The target was a chromo domain-containing protein from Fusarium: MPNDDIVSQTITQKARDVSPASKEGVEWKIIDHKTETRDNVEIITVEPTVQGPYVLLRVEFKKPDSRHTLVHWFTERDIHLKNEQKLLSYWEKQGGRQRAVELPSDVVHLLRITRERVVKRDLGYGTKQYLVQFVGSPASQSEWWWASTVKETYIELYEEWVARARASN

The starting nanobody, numbered sequentially along its chain, was: QVQLQESGGGLVQAGGSLRLSCAASGFTFSNIPAGWYRQAPGKEREFVAWIGPLGATDYADSVKGRFTISRDNAKNTVYLQMNSLKPEDTAVYYCAREKSFSASAGLYWGQGTQVTVSS

A model of the two together, with the target as the first chain:
């Protein structure tokens, strides 16, 4: 049985609240990164069914009332959602994300949908497009994707967006 | 350089069937979305069928239940099985493929193949 102290936590646990880094007041920083090429869907909390390499970040943090430093690996997506500024600053210090990681150029992971627009359907898809932000990239590098493509490849992001739009009526 | 070549068109009696093929060369991505469009004389090009990166499909209402889009990635080919053909299905059929997942990148188009359905 692994030690149930926070030191032995693994990235296979769900992103929400399985690590002290999810609690307010805990200081943390990114100290390393690696590319994972295995198909381990339990590490990625919101990913498409399309498989590919992904990035893990090594996070160092210290609990209040403890002299010990805790270190765990998290998905880039989870860290990006937690604190975008820290992630982007880390990549800048590494000389840019693309230089720092060895990902094939056709491997992308969606972080979130941020806007939608309606376009005239001349080309056979639905009429809706989503502005998507990529994991590891700033919002300024977002792209417009067809909503049907996002729905097929990132169903959880699609469902989250639809739910948010319904709630804001 | 991506090139798309349609085949399988021709003349068929109403109620008959045809299978269109679209072979692609020069792909840099696998499982890229693709579709079929058609243009009847004097009309705008219209959507027929679409297949997504993971195999989800969509169809125009006028062909739903009669047409089936499919893909064979090993042959780099997309198909359109057309059953219960009607004279209204007479058109030039075009294969199209997304240039990327980005909607702003646009489509590659084939040259088209004629389908004529006689009554």
């Amino acid at each position: 049985m692994p030690n149930d102290d926070i030191v032995s936590q693994t990235i296979t646990q769900k992103a929400r609240d399985v690590s002290p880094a999810s609690k307010e007041g805990v200081e943390w920083k990114i100290i390393d990164h690696k590319t994972e090429t295995r198909d381990n869907v339990e590490i990625i909390t919101v990913e498409p069914t399309v498989q590919g390499p992904y990035v893990l970040l090594r996070v160092e943090f210290k609990k209040p009332d403890s002299r010990h430093t805790l270190v765990h690996w998290f998905t880039e997506r989870d860290i990006h959602l937690k604190n975008e500024q820290k992630l982007l600053s880390y990549w800048e210090k590494q000389g840019g994300r693309q230089r720092a990681v060895e990902l094939p150029s056709d491997v992308v992971h969606l972080l979130r949908i941020t806007r939608e627009r309606v376009v005239k359907r001349d080309l056979g898809y639905g009429t809706k497009q989503y502005l998507v932000q990529f994991v590891g990239s700033p919002a300024s590098q977002s792209e417009w994707w067809w909503a049907s493509t996002v729905k097929e490849t990132y169903i959880e992001l699609y469902e989250e967006w639809v739910a948010r739009a319904r709630a804001s009526n | 350089q991506v090139q798309l070549q349609e085949s399988g068109g021709g003349l068929v009696q109403a109620g008959g069937s045809l299978r269109l093929s679209c072979a692609a060369s020069g792909f840099t991505f696998s499982n890229i979305p693709a579709g079929w469009y058609r243009q009847a004389p004097g009309k705008e090009r219209e959507f027929v069928a679409w297949i997504g990166p993971l195999g989800a499909t969509d169809y125009a209402d006028s062909v739903k239940g009669r047409f089936t889009i499919s893909r064979d990635n090993a042959k780099n080919t997309v198909y359109l099985q057309m059953n219960s053909l009607k004279p209204e299905d007479t058109a030039v059929y075009y294969c199209a493929r997304e240039k990327s997942f980005s909607a702003s990148a646009g489509l590659y188009w084939g040259q088209g193949t004629q389908v004529t359905v006689s009554s």

All structures here were computed, and each effect came from comparing predicted interfaces rather than from measurement.

The G52→A mutant, modelled in complex with the target, was seemingly a weaker binder than the starting design, which served as the baseline. G52, in the binder's CDR2, only grazed the target's helical residue E152, and with alanine the nanobody could no longer be placed with confidence. Even a methyl group may have been too much here, or the loop may have needed a backbone conformation that glycine adopts most easily.

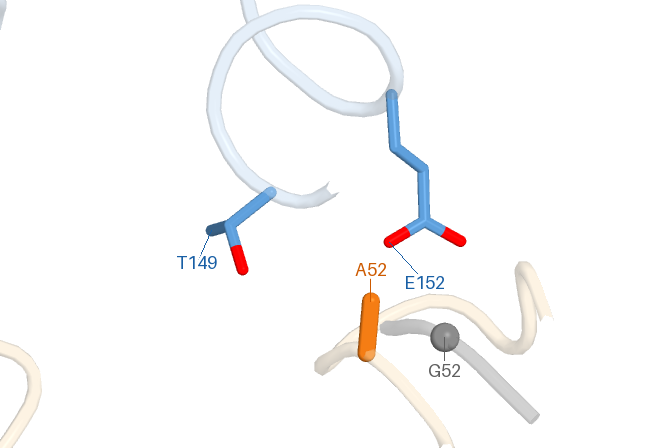
Close-up of G52→A near target T149 and E152, with the old side chain gray, the new one orange and the target's residues blue. Each close-up shows one of several predicted models, with close polar atoms joined by dashes; the text follows the consensus of the predictions, so the two can differ.

Relative to the baseline, L54→N made the nanobody a poorer predicted binder. The CDR2 leucine had rested against target E152 and T153 while its backbone hydrogen-bonded to E152. The asparagine mutant had no reliable binding geometry, so I could only infer that a smaller, polar side chain was a poor substitute for that nonpolar packing.

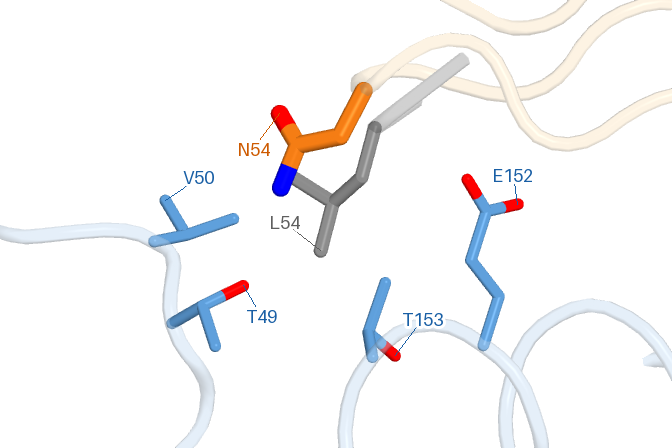
L54→N, laid onto the earlier design's pose, with target T49, V50, E152 and T153.

Once P53→G was introduced, the nanobody became a weaker binder in the prediction. This CDR2 proline had also lain against target E152 and T153, and without it the docking was uncertain. Glycine removes both the ring's packing surface and its restraint on the backbone, and either loss could have mattered.

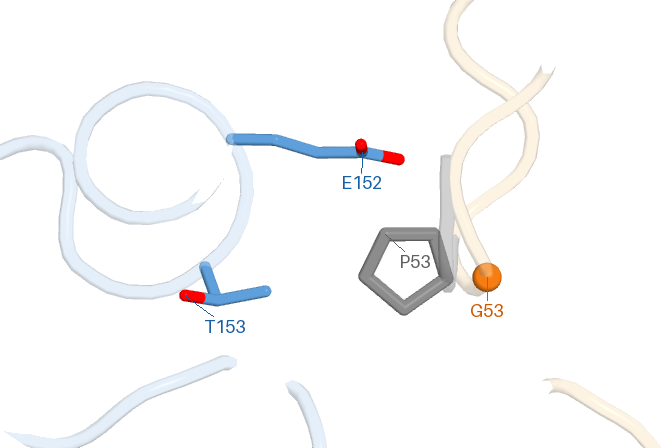
P53→G, superimposed on the earlier design's pose, beside target E152 and T153.

The G52→N mutant was predicted to bind the target worse. In place of glycine's faint contact with target E152, the amide might have offered hydrogen bonds, but no convincing complex emerged. As with alanine, I suspected that this point in CDR2 had little tolerance for a side chain.

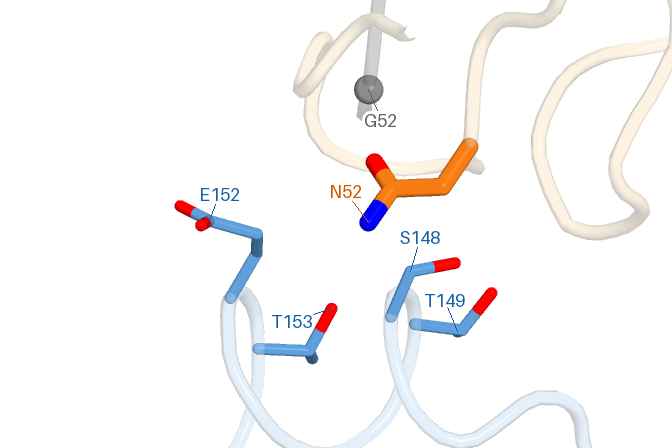
G52→N among target S148, T149, E152 and T153.

Modelled with the target, the P53→H mutant appeared to be a weaker binder. Proline's packing on target E152 and T153 gave way to a complex too uncertain to interpret. Since both a smaller and a larger residue had fallen short, proline's compact shape and stiffness probably suited this part of the helix.

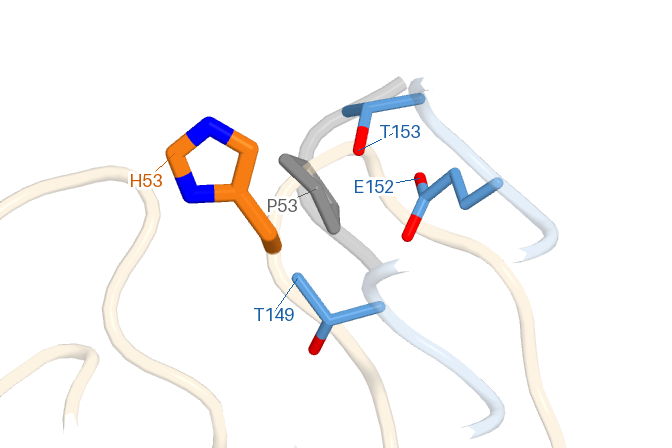
P53→H alongside target T149, E152 and T153.

Compared with the baseline, E98→Q made the nanobody a far better predicted binder. The glutamate, in CDR3, had scarcely reached target W146, whereas glutamine formed a hydrogen bond with it. The two side chains are almost the same size, so the gain plausibly came from that bond and from no longer holding a negative charge against an aromatic surface. Binder P53 lost its packing on target E152 along the way. This mutant became the baseline, and Q98 was carried forward.

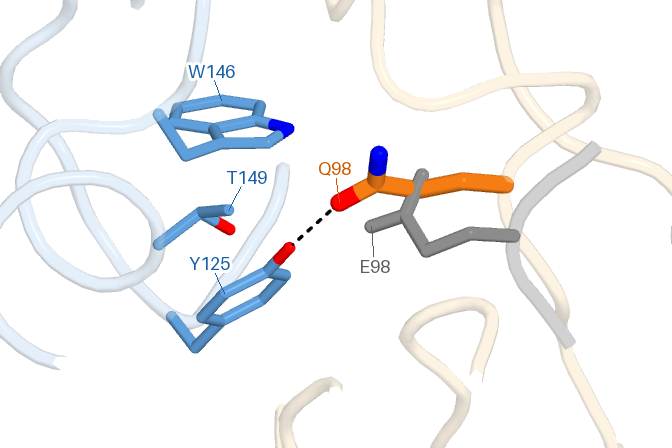
E98→Q with target Y125, W146 and T149.

With Q98→Y in place, the nanobody became a much weaker binder by prediction. Glutamine's hydrogen bond to target W146 was given up, and no trustworthy arrangement replaced it. An aromatic ring might seem a natural partner for tryptophan, but tyrosine was probably too bulky and rigid for the space.

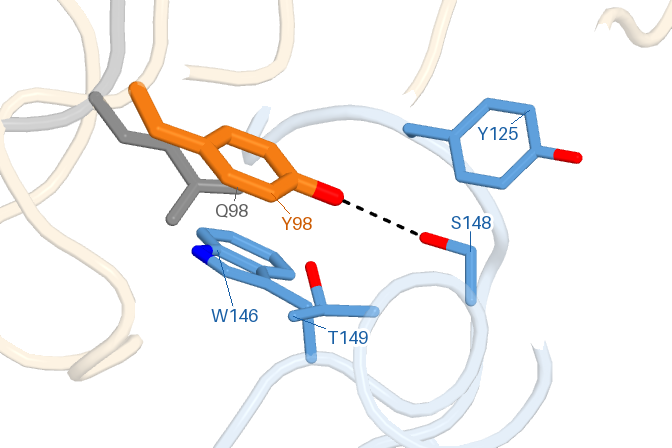
Q98→Y surrounded by target Y125, W146, S148 and T149.

The A103→Y mutant was expected to bind far worse. In CDR3, A103 had made a main-chain hydrogen bond to the backbone of target W144, in a strand, while nestling against W145 and W146. The tyrosine mutant could not be docked with any certainty. Backbone pairing requires a close approach, which so large a ring may have prevented.

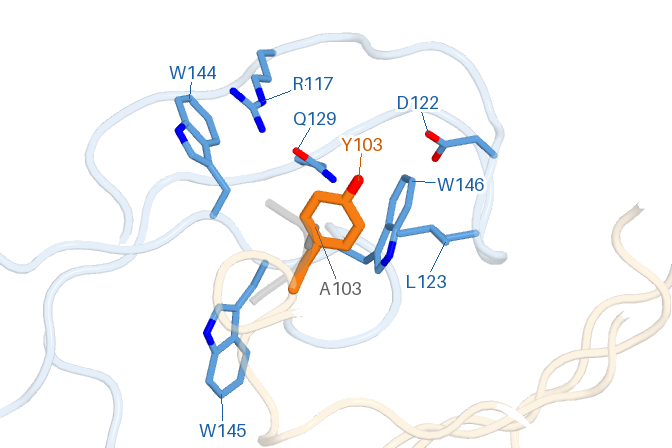
A103→Y with nearby target residues, including Q129, W144, W145 and W146.

In its modelled complex, the G55→R mutant seemed no different as a binder. This CDR2 position hydrogen-bonded to target E152 through its backbone both before and after the swap. Arginine gained no salt bridge to that glutamate despite its complementary charge, and the baseline kept glycine.

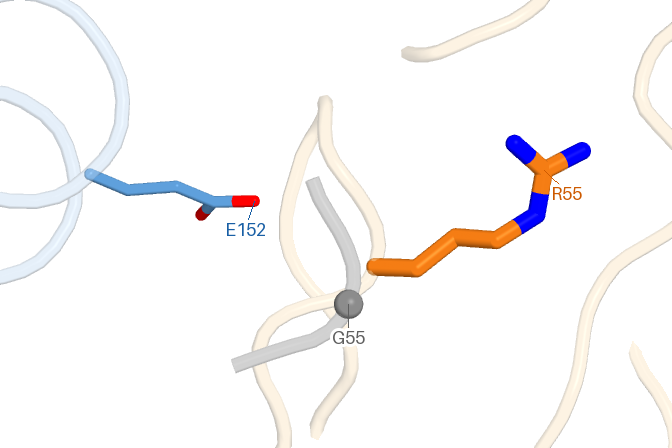
G55→R next to target E152.

Against the baseline, Q98→M gave a poorer predicted binder. Methionine leaned on target Y125 instead of hydrogen-bonding to W146, and binder P53 shifted its packing from target T149 to E152. Methionine is uncharged and roughly as long as glutamine, which suggested that the amide itself contributed something beyond the absence of a charge.

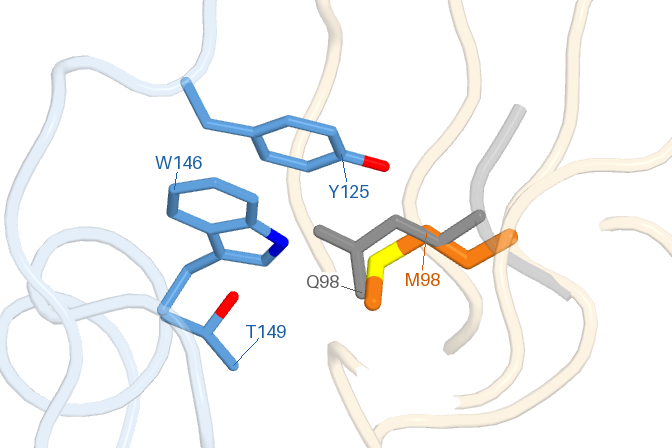
Q98→M near target Y125, W146 and T149.

Once A103→L was made, the computed binding weakened. Leucine preserved the backbone bond to target W144 and the contacts with W145 and W146, and it added packing against Q129 and W144. The contacts alone therefore did not explain the decline, although the larger side chain may have fitted only with some strain.

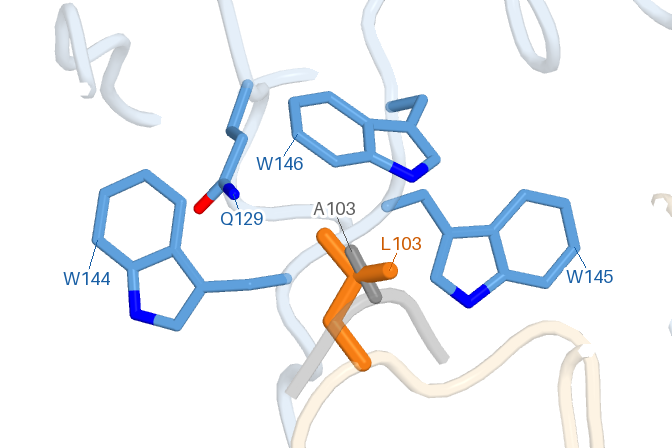
A103→L beside target Q129, W144, W145 and W146.

The G55→D mutant was predicted to bind about as well as the baseline and was not kept. Its backbone hydrogen bond to target E152 persisted, just as it had with arginine. With opposite charges both tolerated, the side chain at this position apparently had little to do with the interface.

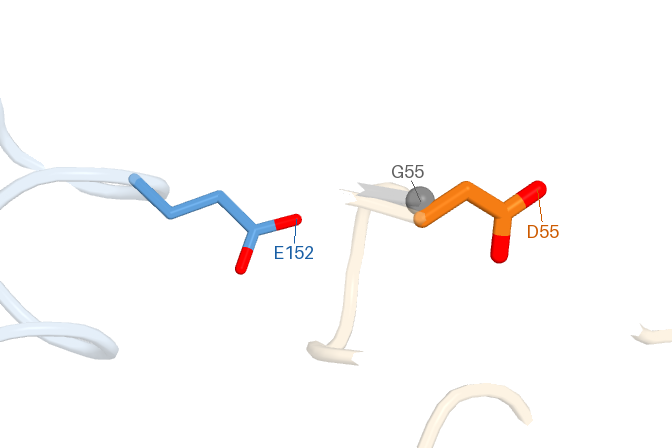
G55→D shown with target E152.

The G52→M mutant, modelled on the target, looked like a weaker binder. Methionine did find a contact, settling against target S148 where glycine had only brushed E152. That packing presumably failed to repay the cost of crowding or reshaping CDR2, a reading that also fitted alanine and asparagine.

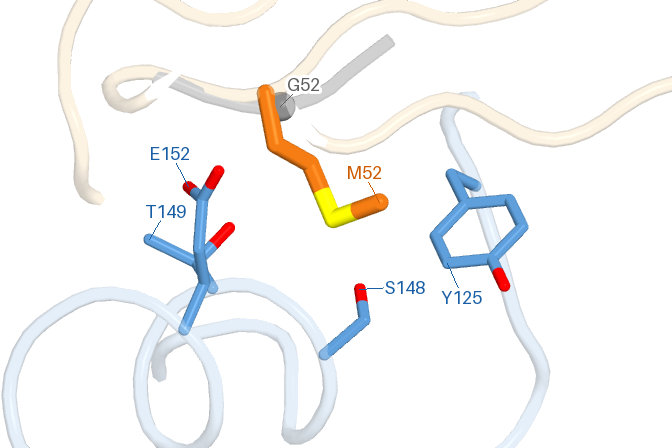
G52→M amid target Y125, S148, T149 and E152.

Relative to the baseline, S104→F made the nanobody a far poorer binder in the prediction. The small CDR3 serine had been in only marginal contact with target R117 and W144, and phenylalanine left the binding mode unresolved. A phenyl ring can stack on either arginine or tryptophan, but here it probably lacked the room.

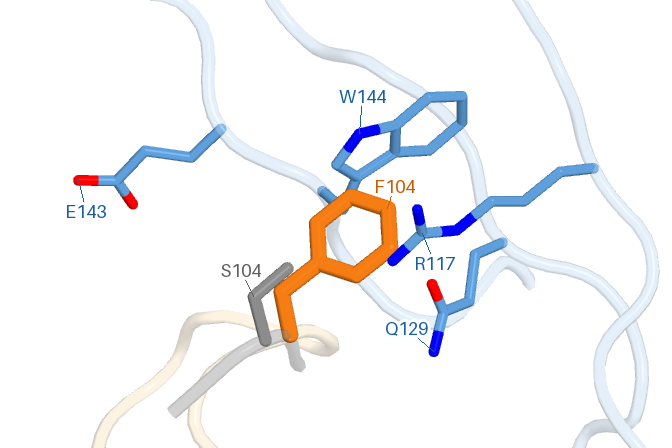
S104→F, overlaid on the earlier design's pose, with target R117, Q129, E143 and W144.

After the F101→L swap, predicted binding was neither tighter nor weaker. The CDR3 phenylalanine had covered target W145 and T149; leucine held on to W145 alone, while binder P53 regained contact with target E152. A sizeable hydrophobic group against the tryptophan seemed sufficient, aromatic or not. The baseline retained F101.

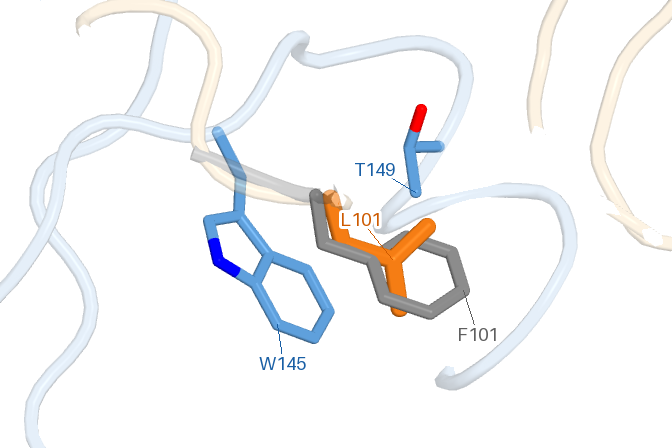
F101→L alongside target W145 and T149.

The S104→D mutant was predicted to bind the target better. Where serine had hardly engaged either residue, aspartate formed a salt bridge with target R117 and packed against W144, although binder A103 lost its contact with target W145. A short acidic side chain likely suited the site because it could pair with the arginine without phenylalanine's bulk. D104 joined Q98 in the new baseline.

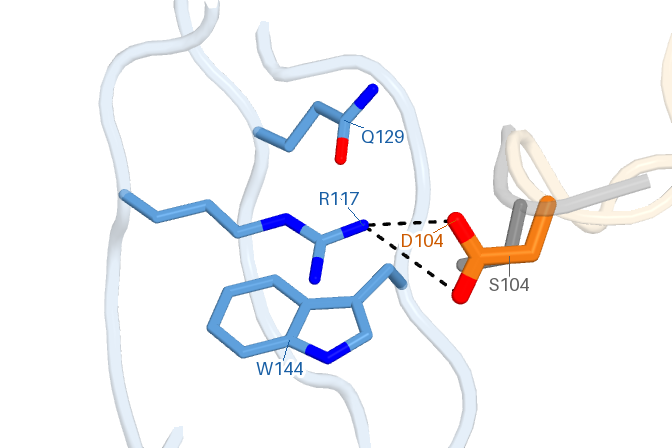
S104→D with target R117, Q129 and W144.

Modelled in the complex, the A103→G mutant was seemingly a much weaker binder than this baseline. Glycine kept the main-chain bond to target W144 but lost alanine's packing on Q129 and W146, and it may also have loosened the loop. Taken with leucine and tyrosine, this pointed to a niche best filled by a methyl group.

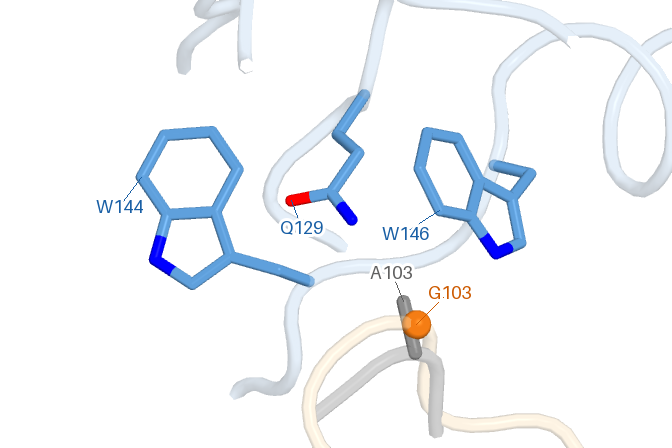
A103→G near target Q129, W144 and W146.

Set against the baseline, N31→H gave an equivalent predicted binder. The CDR1 asparagine had no persistent contact with the target, and histidine merely skimmed target Q51. Elsewhere, the binder's framework residue F47 picked up packing on target L123, with no evident benefit. Position 31 seemed peripheral, and the swap was not carried forward.

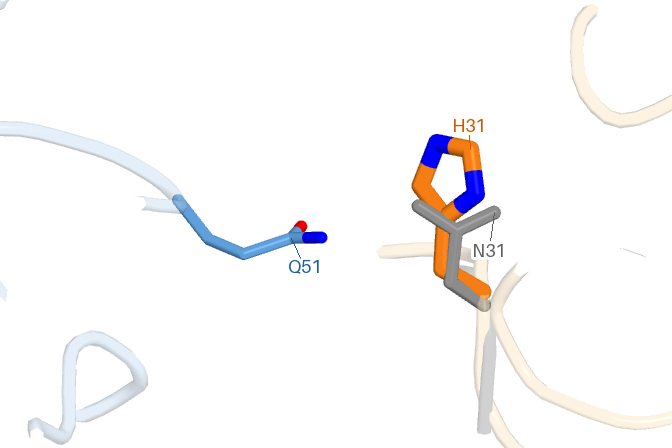
N31→H beside target Q51.

The best design overall carried E98→Q + S104→D. It was predicted to bind far better than the start, with moderate confidence in its modelled interface, and its sequence was: QVQLQESGGGLVQAGGSLRLSCAASGFTFSNIPAGWYRQAPGKEREFVAWIGPLGATDYADSVKGRFTISRDNAKNTVYLQMNSLKPEDTAVYYCARQKSFSADAGLYWGQGTQVTVSS

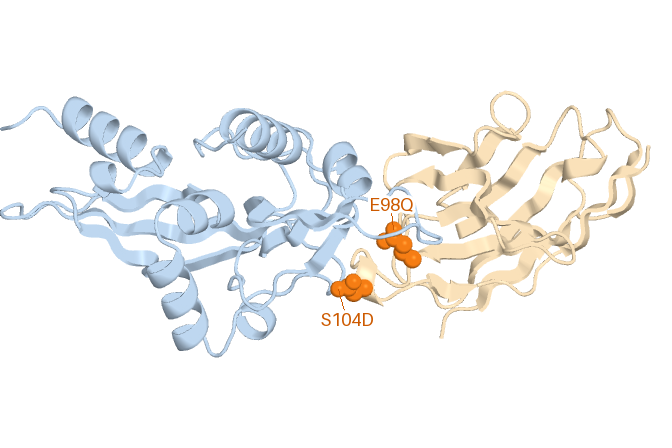
The whole final complex, with the target pale blue, the binder pale orange and the side chains that differ from the start as orange spheres.

Taken together, the predictions favored a CDR3 closely fitted to the target's tryptophan-rich strand, W144 to W146. The preferred binder residues were glutamine at 98, offering a neutral amide to target W146, and aspartate at 104, pairing with target R117. Between them, alanine at 103 combined backbone pairing to target W144 with just enough side chain to pack, and either phenylalanine or leucine served at 101 against target W145.

On the target helix bearing T149, E152 and T153, the predictions favored keeping CDR2's glycine at 52, rigid proline at 53 and nonpolar leucine at 54, with the backbone of binder residues 54 to 56 bonding to E152. Binder Y37 on target L123, and binder W50 and D58 on target Y125, also formed part of the interface but were never varied, while positions 31 and 55 tolerated the swaps tried without gain. The changes to avoid were adding a side chain at 52, giving up P53 or L54, replacing the amide at 98, going larger or smaller than alanine at 103, and above all placing a bulky aromatic ring at 98, 103 or 104.